# Tuning a nanobody against UPF0235 protein WQQ_16460

The target, bacterial UPF0235 protein WQQ_16460: MSATRLRLRVSPKASSNRLVGWHGEALKLRVTAAPERGKANDAVIGLLAEALDVPRQSITLVHGETAQDKIVEIAALDDGEIKRRITAWL

The starting nanobody binder, numbered sequentially rather than by an antibody scheme: QVQLVESGGGLVQAGGSLRLSCAASGITFSSNYMAWYRQDPGKQRALVARIGEASLTNYDDSVKGRFTISRDNAKNTVHLQMNSLKPEDTAVYYCNAYNKRLGEEYWGQGTQVTVSS

Predicted complex (target, then binder):
Amino acid sequence: MSATRLRLRVSPKASSNRLVGWHGEALKLRVTAAPERGKANDAVIGLLAEALDVPRQSITLVHGETAQDKIVEIAALDDGEIKRRITAWL
Amino acid sequence: QVQLVESGGGLVQAGGSLRLSCAASGITFSSNYMAWYRQDPGKQRALVARIGEASLTNYDDSVKGRFTISRDNAKNTVHLQMNSLKPEDTAVYYCNAYNKRLGEEYWGQGTQVTVSS
């Protein structure tokens, strides 16, 4: 199973859940969830799964559990497909 | 039987605000993407705003920063907060529900929004 790493910059406690855009290789996104006790992490995984049209289980947080800068691994999609699917939500 | 019932439309002056509501019944609301579309006379319906199952939002460029879509899964409602309204926003607005897994799509009857100069 091949996996692609995606860097994220997450802003919690926003007024809405949305994908903001790319800053270099990092995807910037805003979530309404509070930052504490993994709520923002659960929201991020859910939003990415929705945007990428993949099961939540395809997305694993691998770095930045308590930080705004995070890295996830996404199974079964290459970098080009990820960027294409993200662009549809920008 | 599925029903989507829109409310909150009406006549408002330019610069004003309206809040559209859509009450859904007969569907598993949380499993549906919810959206607002608009229809201008003689044109096809066009997406205005969409909110997914995880509440990921997406907006037409002409309304970004002015309109906000939200959903309340406990009450089976979706809302469109329309601020800084312009005469160009005049249209019939339709609530839309789409269950991606089942391929089922539903429409409300529409609500008129009229923005006077």

All structures and binding effects described here were inferred by computation, not observed in experiments.

## CDR2 and its neighbouring loops

The first binder variant, S55I+G103A, was predicted to weaken binding, so the starting design remained the current lead. Ser55 in CDR2 had made a backbone hydrogen bond to target Asn17, while Gly103 in CDR3 had no steady contact. The variant could not be placed reliably on the target, leaving the cause open.

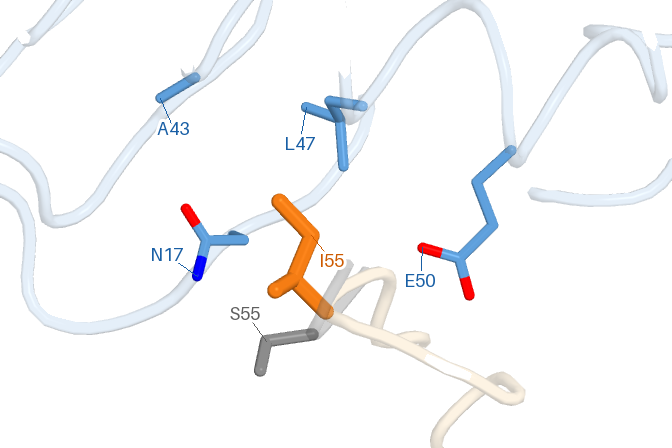
S55I beside target Asn17, Leu47 and Glu50, with the old side chain gray, the new one orange and target residues blue. Only one of the repeated predictions is pictured each time, with dashes for its possible hydrogen bonds; some don't hold up in repeat predictions, and the text doesn't count them.

T57Y+N58I+K100R gave a large predicted loss. In the current lead, Thr57 hydrogen-bonded to the backbone of target Asn17, Asn58 did the same to target Trp89, and Lys100 formed a salt bridge with target Asp53. No dependable pose emerged, but replacing two small polar side chains may have disrupted those backbone contacts.

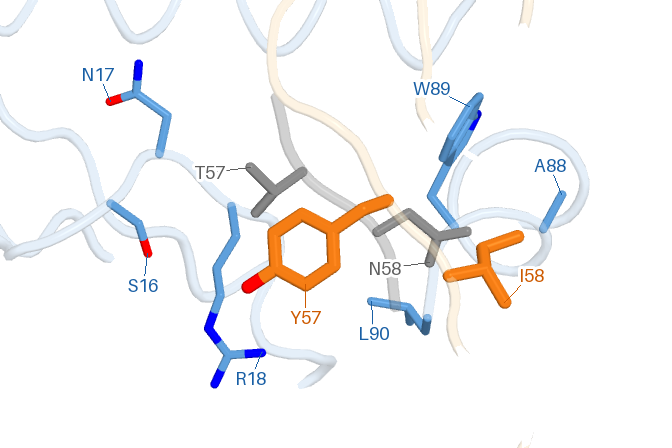
T57Y+N58I near target Asn17, Arg18 and Trp89.

S30R+S55I was predicted to weaken binding greatly. Binder Ser30, in CDR1, had no steady contact to lose, whereas Ser55 had bonded to target Asn17. With the new arrangement uncertain, the contacts did not explain so large a drop.

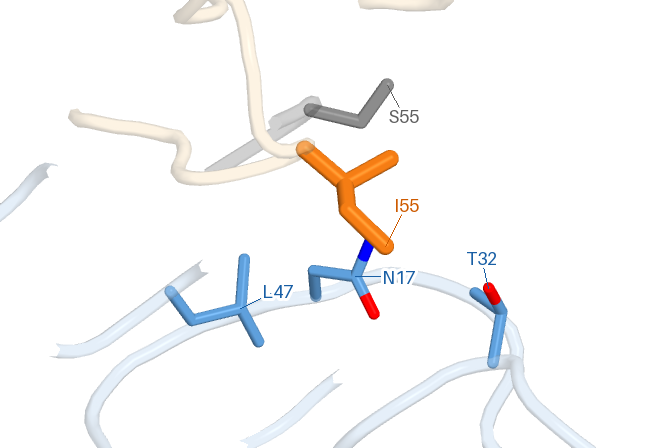
S55I overlaid on the current lead's pose, near target Asn17, Thr32 and Leu47.

With E53P+K100I came another large predicted loss. Binder Glu53 had made a backbone hydrogen bond to target Glu50, and Lys100 had paired with target Asp53. Proline has no backbone NH and isoleucine no charge, so either interaction could have suffered, though the modelled complex was too uncertain to tell.

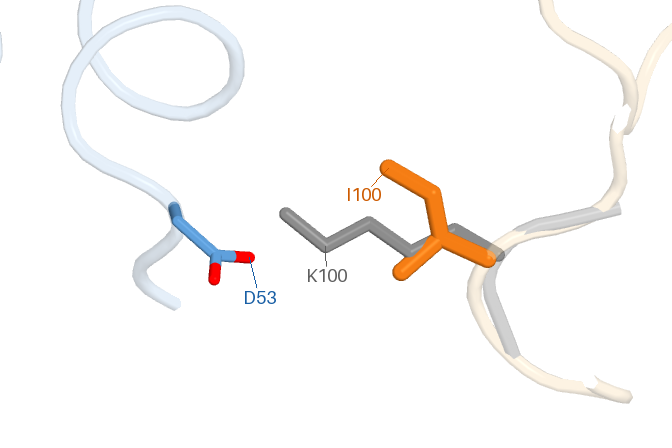
K100I overlaid on the current lead's pose, beside target Asp53.

S55P+T57R+N58F was predicted to weaken binding sharply. All three original CDR2 residues had formed hydrogen bonds, to target Asn17 or Trp89. A rigid proline and two bulky side chains may have distorted this stretch, for which no clear placement was found.

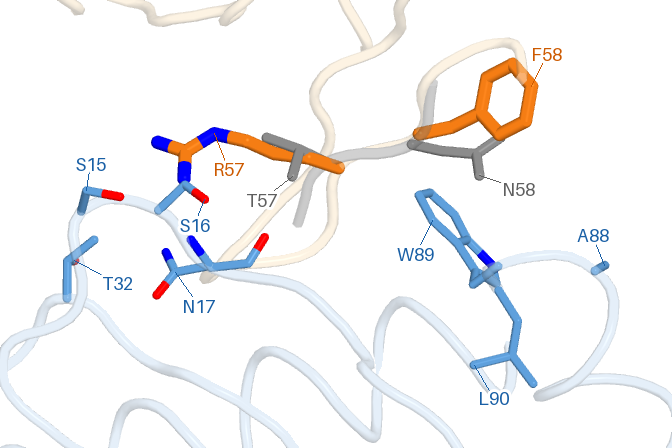
T57R+N58F overlaid on the current lead's pose, near target Asn17 and Trp89.

T57I+N58Q produced a predicted loss. Isoleucine removed the binder hydroxyl near target Asn17, and glutamine lengthened the amide side chain facing target Trp89. Hydrogen bonds depend on precise geometry, so either could have mattered, but the new contacts were unresolved.

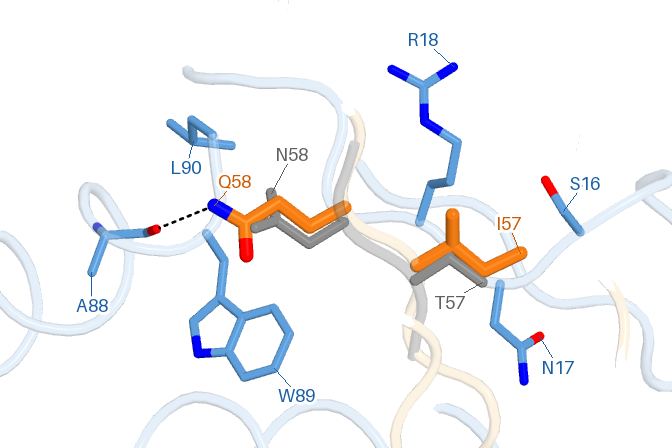
T57I+N58Q beside target Asn17, Arg18 and Trp89.

For A54H+L56I, the predicted loss was large. Binder Ala54 had rested against target Glu50, and Leu56 had nestled among target Arg18, Leu19, Leu47, Glu50, Ala51 and Trp89. No trustworthy pose remained. Histidine may have been too bulky, or isoleucine the wrong shape for that largely hydrophobic patch.

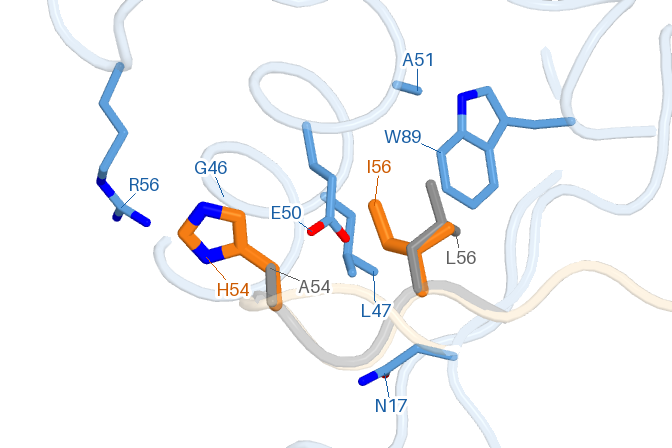
A54H+L56I overlaid on the current lead's pose, near target Leu47, Glu50, Ala51 and Trp89.

G52I+T57S was also predicted to weaken binding greatly. Binder Gly52 had only grazed target Glu50, while Thr57 had bonded to target Asn17. Serine kept a hydroxyl and isoleucine added nonpolar bulk, but without a reliable structure neither could be blamed.

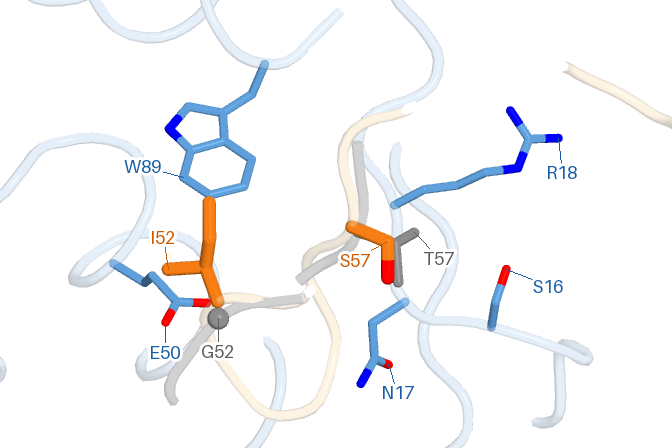
G52I+T57S overlaid on the current lead's pose, near target Asn17, Glu50 and Trp89.

L56V+N58L brought a large predicted loss. Both original binder residues had leaned on target Trp89. The variant's placement was unclear, but valine would reach less far into the hydrophobic patch, and leucine could not reproduce an amide's hydrogen bond.

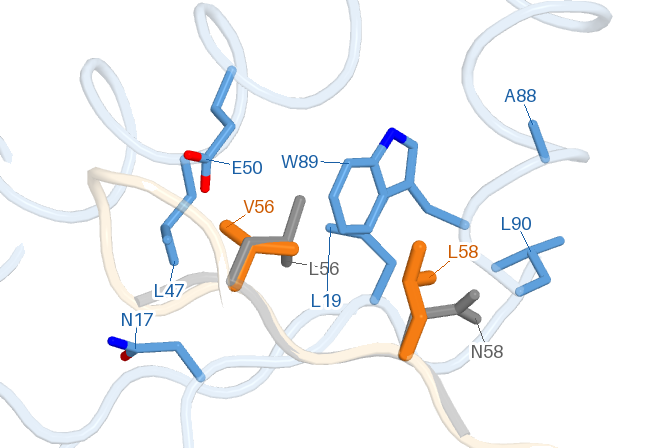
L56V+N58L overlaid on the current lead's pose, near target Leu19, Leu47 and Trp89.

G52T+S55I was predicted to weaken binding. Binder Thr52 now hydrogen-bonded to target Glu50 and touched target Trp89. Ile55 lay against target Asn17 and Leu47, with a backbone bond to Glu50 replacing serine's to Asn17. However, binder Tyr33, Glu53 and Ala54 each lost an interaction with target Glu50, which may have outweighed the additions.

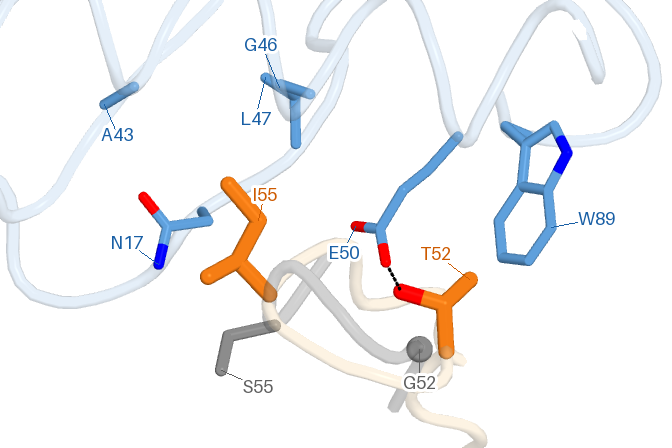
G52T+S55I among target Asn17, Leu47, Glu50 and Trp89.

E53L+T57I led to a predicted loss. Binder Leu53 kept the backbone bond to target Glu50, but Ile57 retained only the backbone-to-backbone bond with target Asn17. Although binder Tyr33 gained a hydrogen bond to target Glu50, the binder lost packing at Ala54 and backbone bonds at Ser55 and Leu56, suggesting a less well seated CDR2.

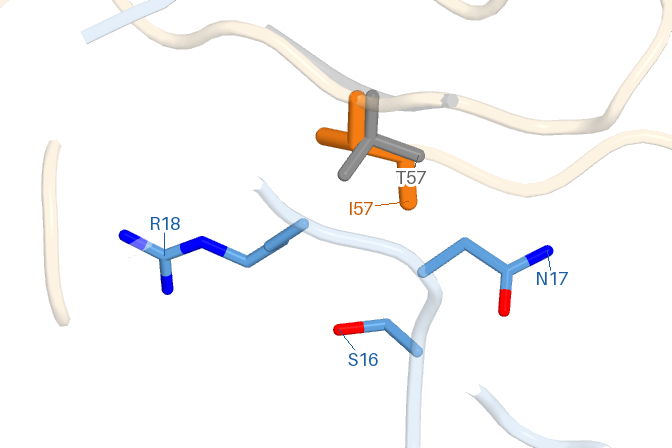
T57I beside target Ser16, Asn17 and Arg18.

Y33D+L56G was predicted to weaken binding severely. Tyr33 in CDR1 had lain against target Glu50 and Trp89, as had binder Leu56. No convincing pose was found. Glycine probably left the hydrophobic patch unfilled, and aspartate may have repelled target Glu50.

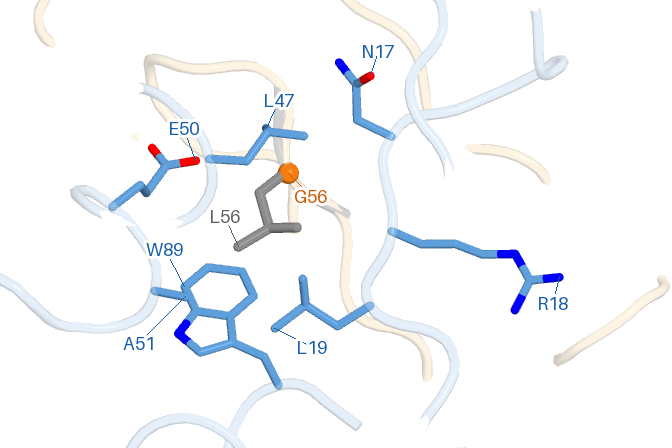
L56G overlaid on the current lead's pose, among target Leu19, Leu47, Ala51 and Trp89.

T57V+N58G gave a predicted loss, leaving the starting design as the current lead. Binder Val57 kept the backbone pairing with target Asn17 and touched target Arg18, but Gly58 gave up the hydrogen bond and most of the contact with target Trp89. New bonds from binder Arg50 and Lys64 to the backbones of target Ala88 and Leu90, respectively, apparently did not compensate for this and for losses at binder Ala54 and Ser55.

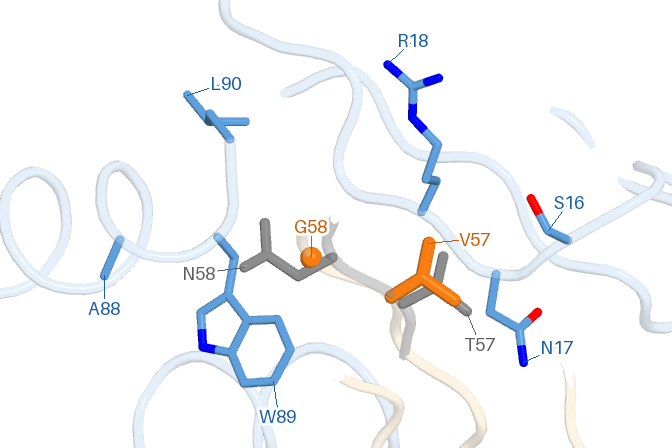
T57V+N58G near target Asn17, Arg18 and Trp89.

## Around target Asp53

S30R+S55I+K100I was predicted to strengthen binding and became the current lead. Binder Ile100 traded the salt bridge for packing against target Asp53 and Arg85 and a backbone bond to target Arg84. Binder Ile55 made a backbone bond to target Glu50, while Arg30 found no steady partner. Binder Tyr33 gained bonds to the backbones of target Glu50 and Ala51, though some packing on target Glu50 and Arg18 disappeared.

Because S30R+S55I alone had fared badly, K100I made the difference in this background. Charged residues also have carbon stems, and isoleucine may have fitted those better than lysine did.

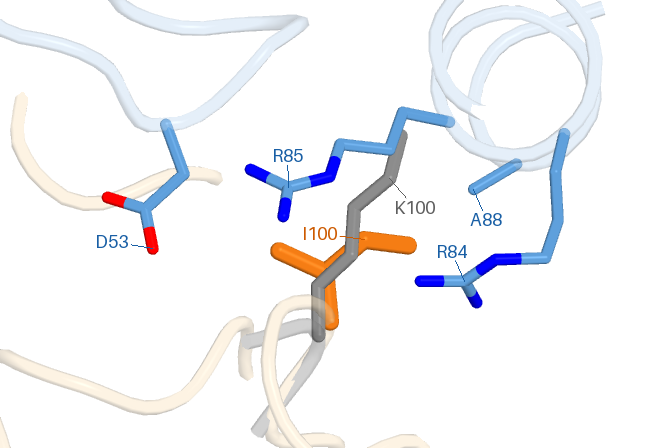
K100I near target Asp53, Arg84, Arg85 and Ala88, with the old binder laid onto the new pose.

Adding E53Y+G103A gave a predicted gain, and both mutations were carried forward. Binder Glu53 had sat near the similarly charged target Asp53. Tyr53 instead hydrogen-bonded to that residue and lay against both it and target Glu50, keeping the backbone bond. Binder Ala103 only brushed target Arg84, and binder Arg101 lost its packing on target Asp53. Relief of repulsion was a plausible cause, though neither mutation was tested alone.

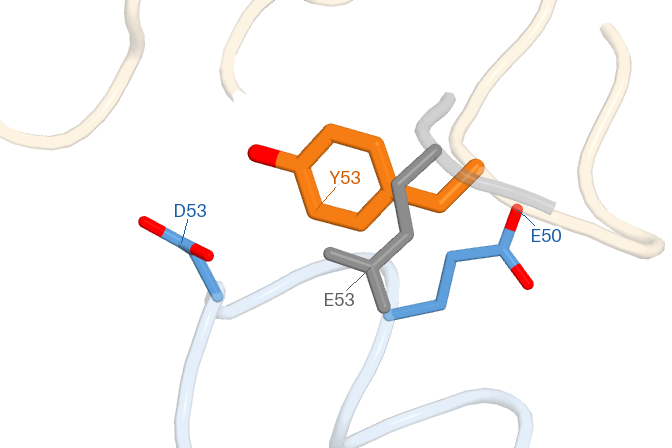
E53Y beside target Glu50 and Asp53.

T28D+Y53P+N58Q was predicted to weaken binding greatly against this new current lead. Binder Pro53 still touched target Glu50 but lost the backbone bond and all contact with target Asp53. Binder Gln58 swapped packing on target Trp89 for a bond to its backbone, and Asp28 in CDR1 made no steady contact. Binder Tyr98 also lost its bond to target Arg84.

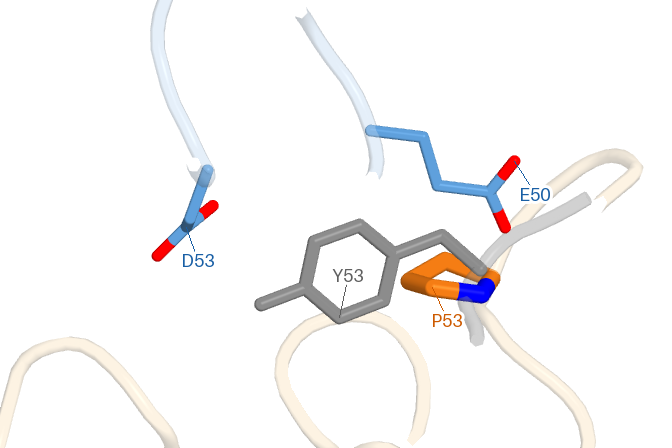
Y53P beside target Glu50 and Asp53.

Y53P+N58Q likewise gave a large predicted loss, so T28D was not needed for the drop. Binder Pro53 again kept only its packing on target Glu50, and Gln58 merely skimmed target Ala88, Trp89 and Leu90. Binder Ala54 regained packing on target Glu50. Proline removed more interactions and seemed the likelier cause, but N58Q could have contributed.

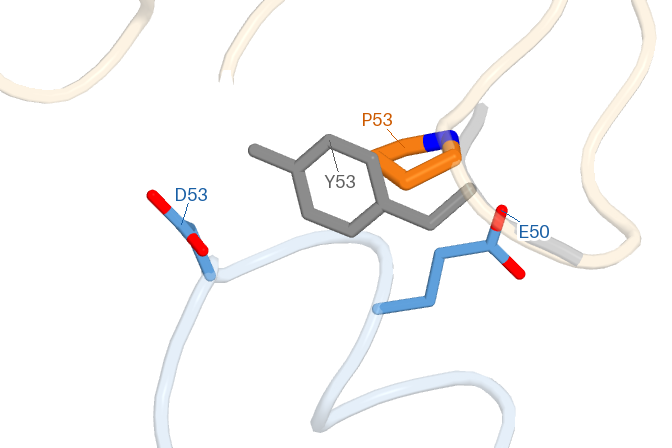
Y53P with target Glu50 and Asp53.

## CDR1 and CDR2 against the target's helices

Y33I+Y53F was predicted to strengthen binding, and this variant became the current lead. Binder Ile33 gave up the bonds to the backbones of target Glu50 and Ala51 but stayed against target Trp89. Phe53 kept tyrosine's packing and backbone bond, losing the hydrogen bond to target Asp53. Binder Ile100 gained packing on target Ala88 and binder Arg101 on target Asp53, while Asn58 lost its packing on target Trp89. Buried hydroxyls must shed water, so their bonds may have been worth less than a closer CDR3 fit.

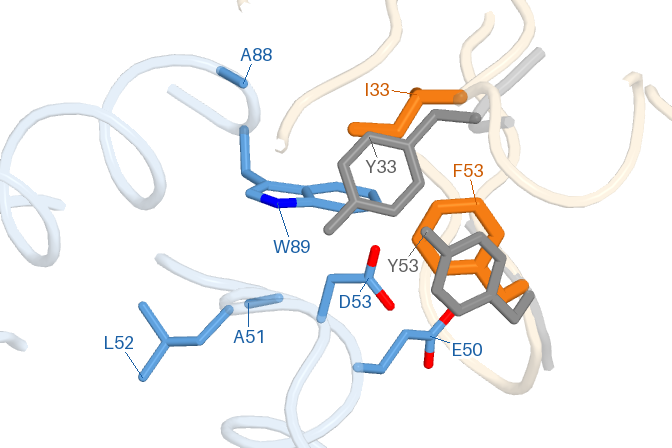
Y33I+Y53F near target Glu50, Ala51, Asp53 and Trp89.

T28D+I33Y+F53P resulted in a large predicted loss. Binder Tyr33 recovered its two hydrogen bonds, and Asp28 again had no steady contact. Pro53 lost the backbone bond to target Glu50 and the packing on target Asp53, while binder Tyr98 and Ile100 no longer rested on target Ala88. This fitted the other Pro53 variants, although the return to Tyr33 may have added to the cost.

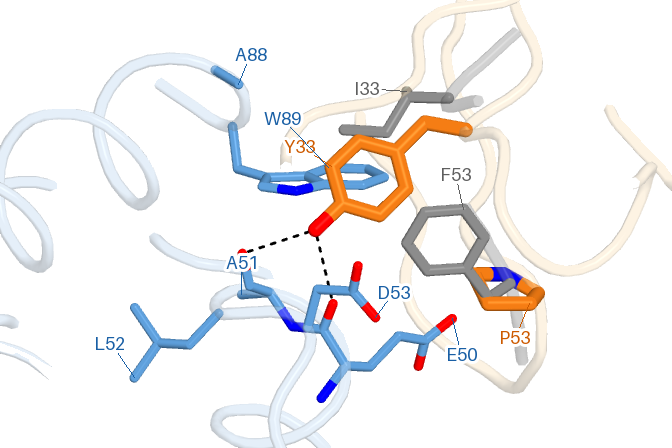
I33Y+F53P near target Glu50, Asp53, Ala88 and Trp89.

## The whole interface

The best design carried S30R+Y33I+E53F+S55I+K100I+G103A. It showed a large predicted gain over the start, with moderate confidence in its modelled interface.

Its sequence: QVQLVESGGGLVQAGGSLRLSCAASGITFRSNIMAWYRQDPGKQRALVARIGFAILTNYDDSVKGRFTISRDNAKNTVHLQMNSLKPEDTAVYYCNAYNIRLAEEYWGQGTQVTVSS

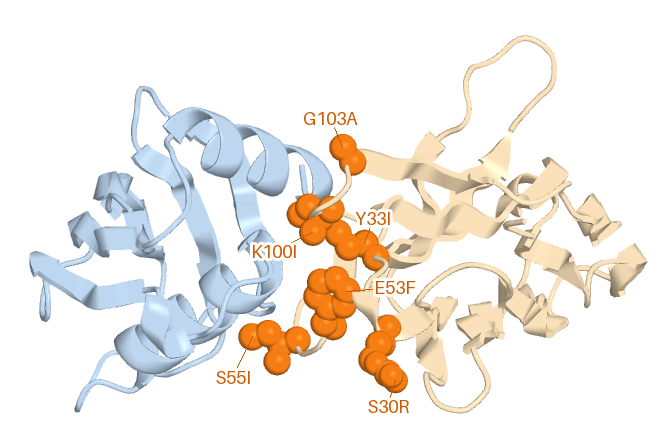
The final complex, with the target pale blue, the binder pale orange and side chains that differ from the start as orange spheres.

The predictions favored a binder whose CDR2 backbone, from position 53 to 56, hydrogen-bonds to target Glu50. Around those bonds they favored an aromatic ring at 53 over target Glu50 and Asp53, and leucine at 56 against target Leu47, Ala51 and Trp89. Alanine was retained at 54, and isoleucine at 55 featured in a gain only alongside Ile100. Binder Ile33 and Arg50 also covered target Trp89.

In CDR3, they favored hydrophobic isoleucine at 100 against target Asp53, Arg85 and Ala88. Its neighbours supplied polar contacts, with Tyr98 bonding to target Arg84 and Arg101 forming a salt bridge with target Asp53.

The predictions argued against proline or a negative charge at binder position 53, against shortening or reshaping Leu56, and against replacing Thr57 or Asn58. Those mutations always came with others, so these cautions describe recurring patterns rather than isolated effects.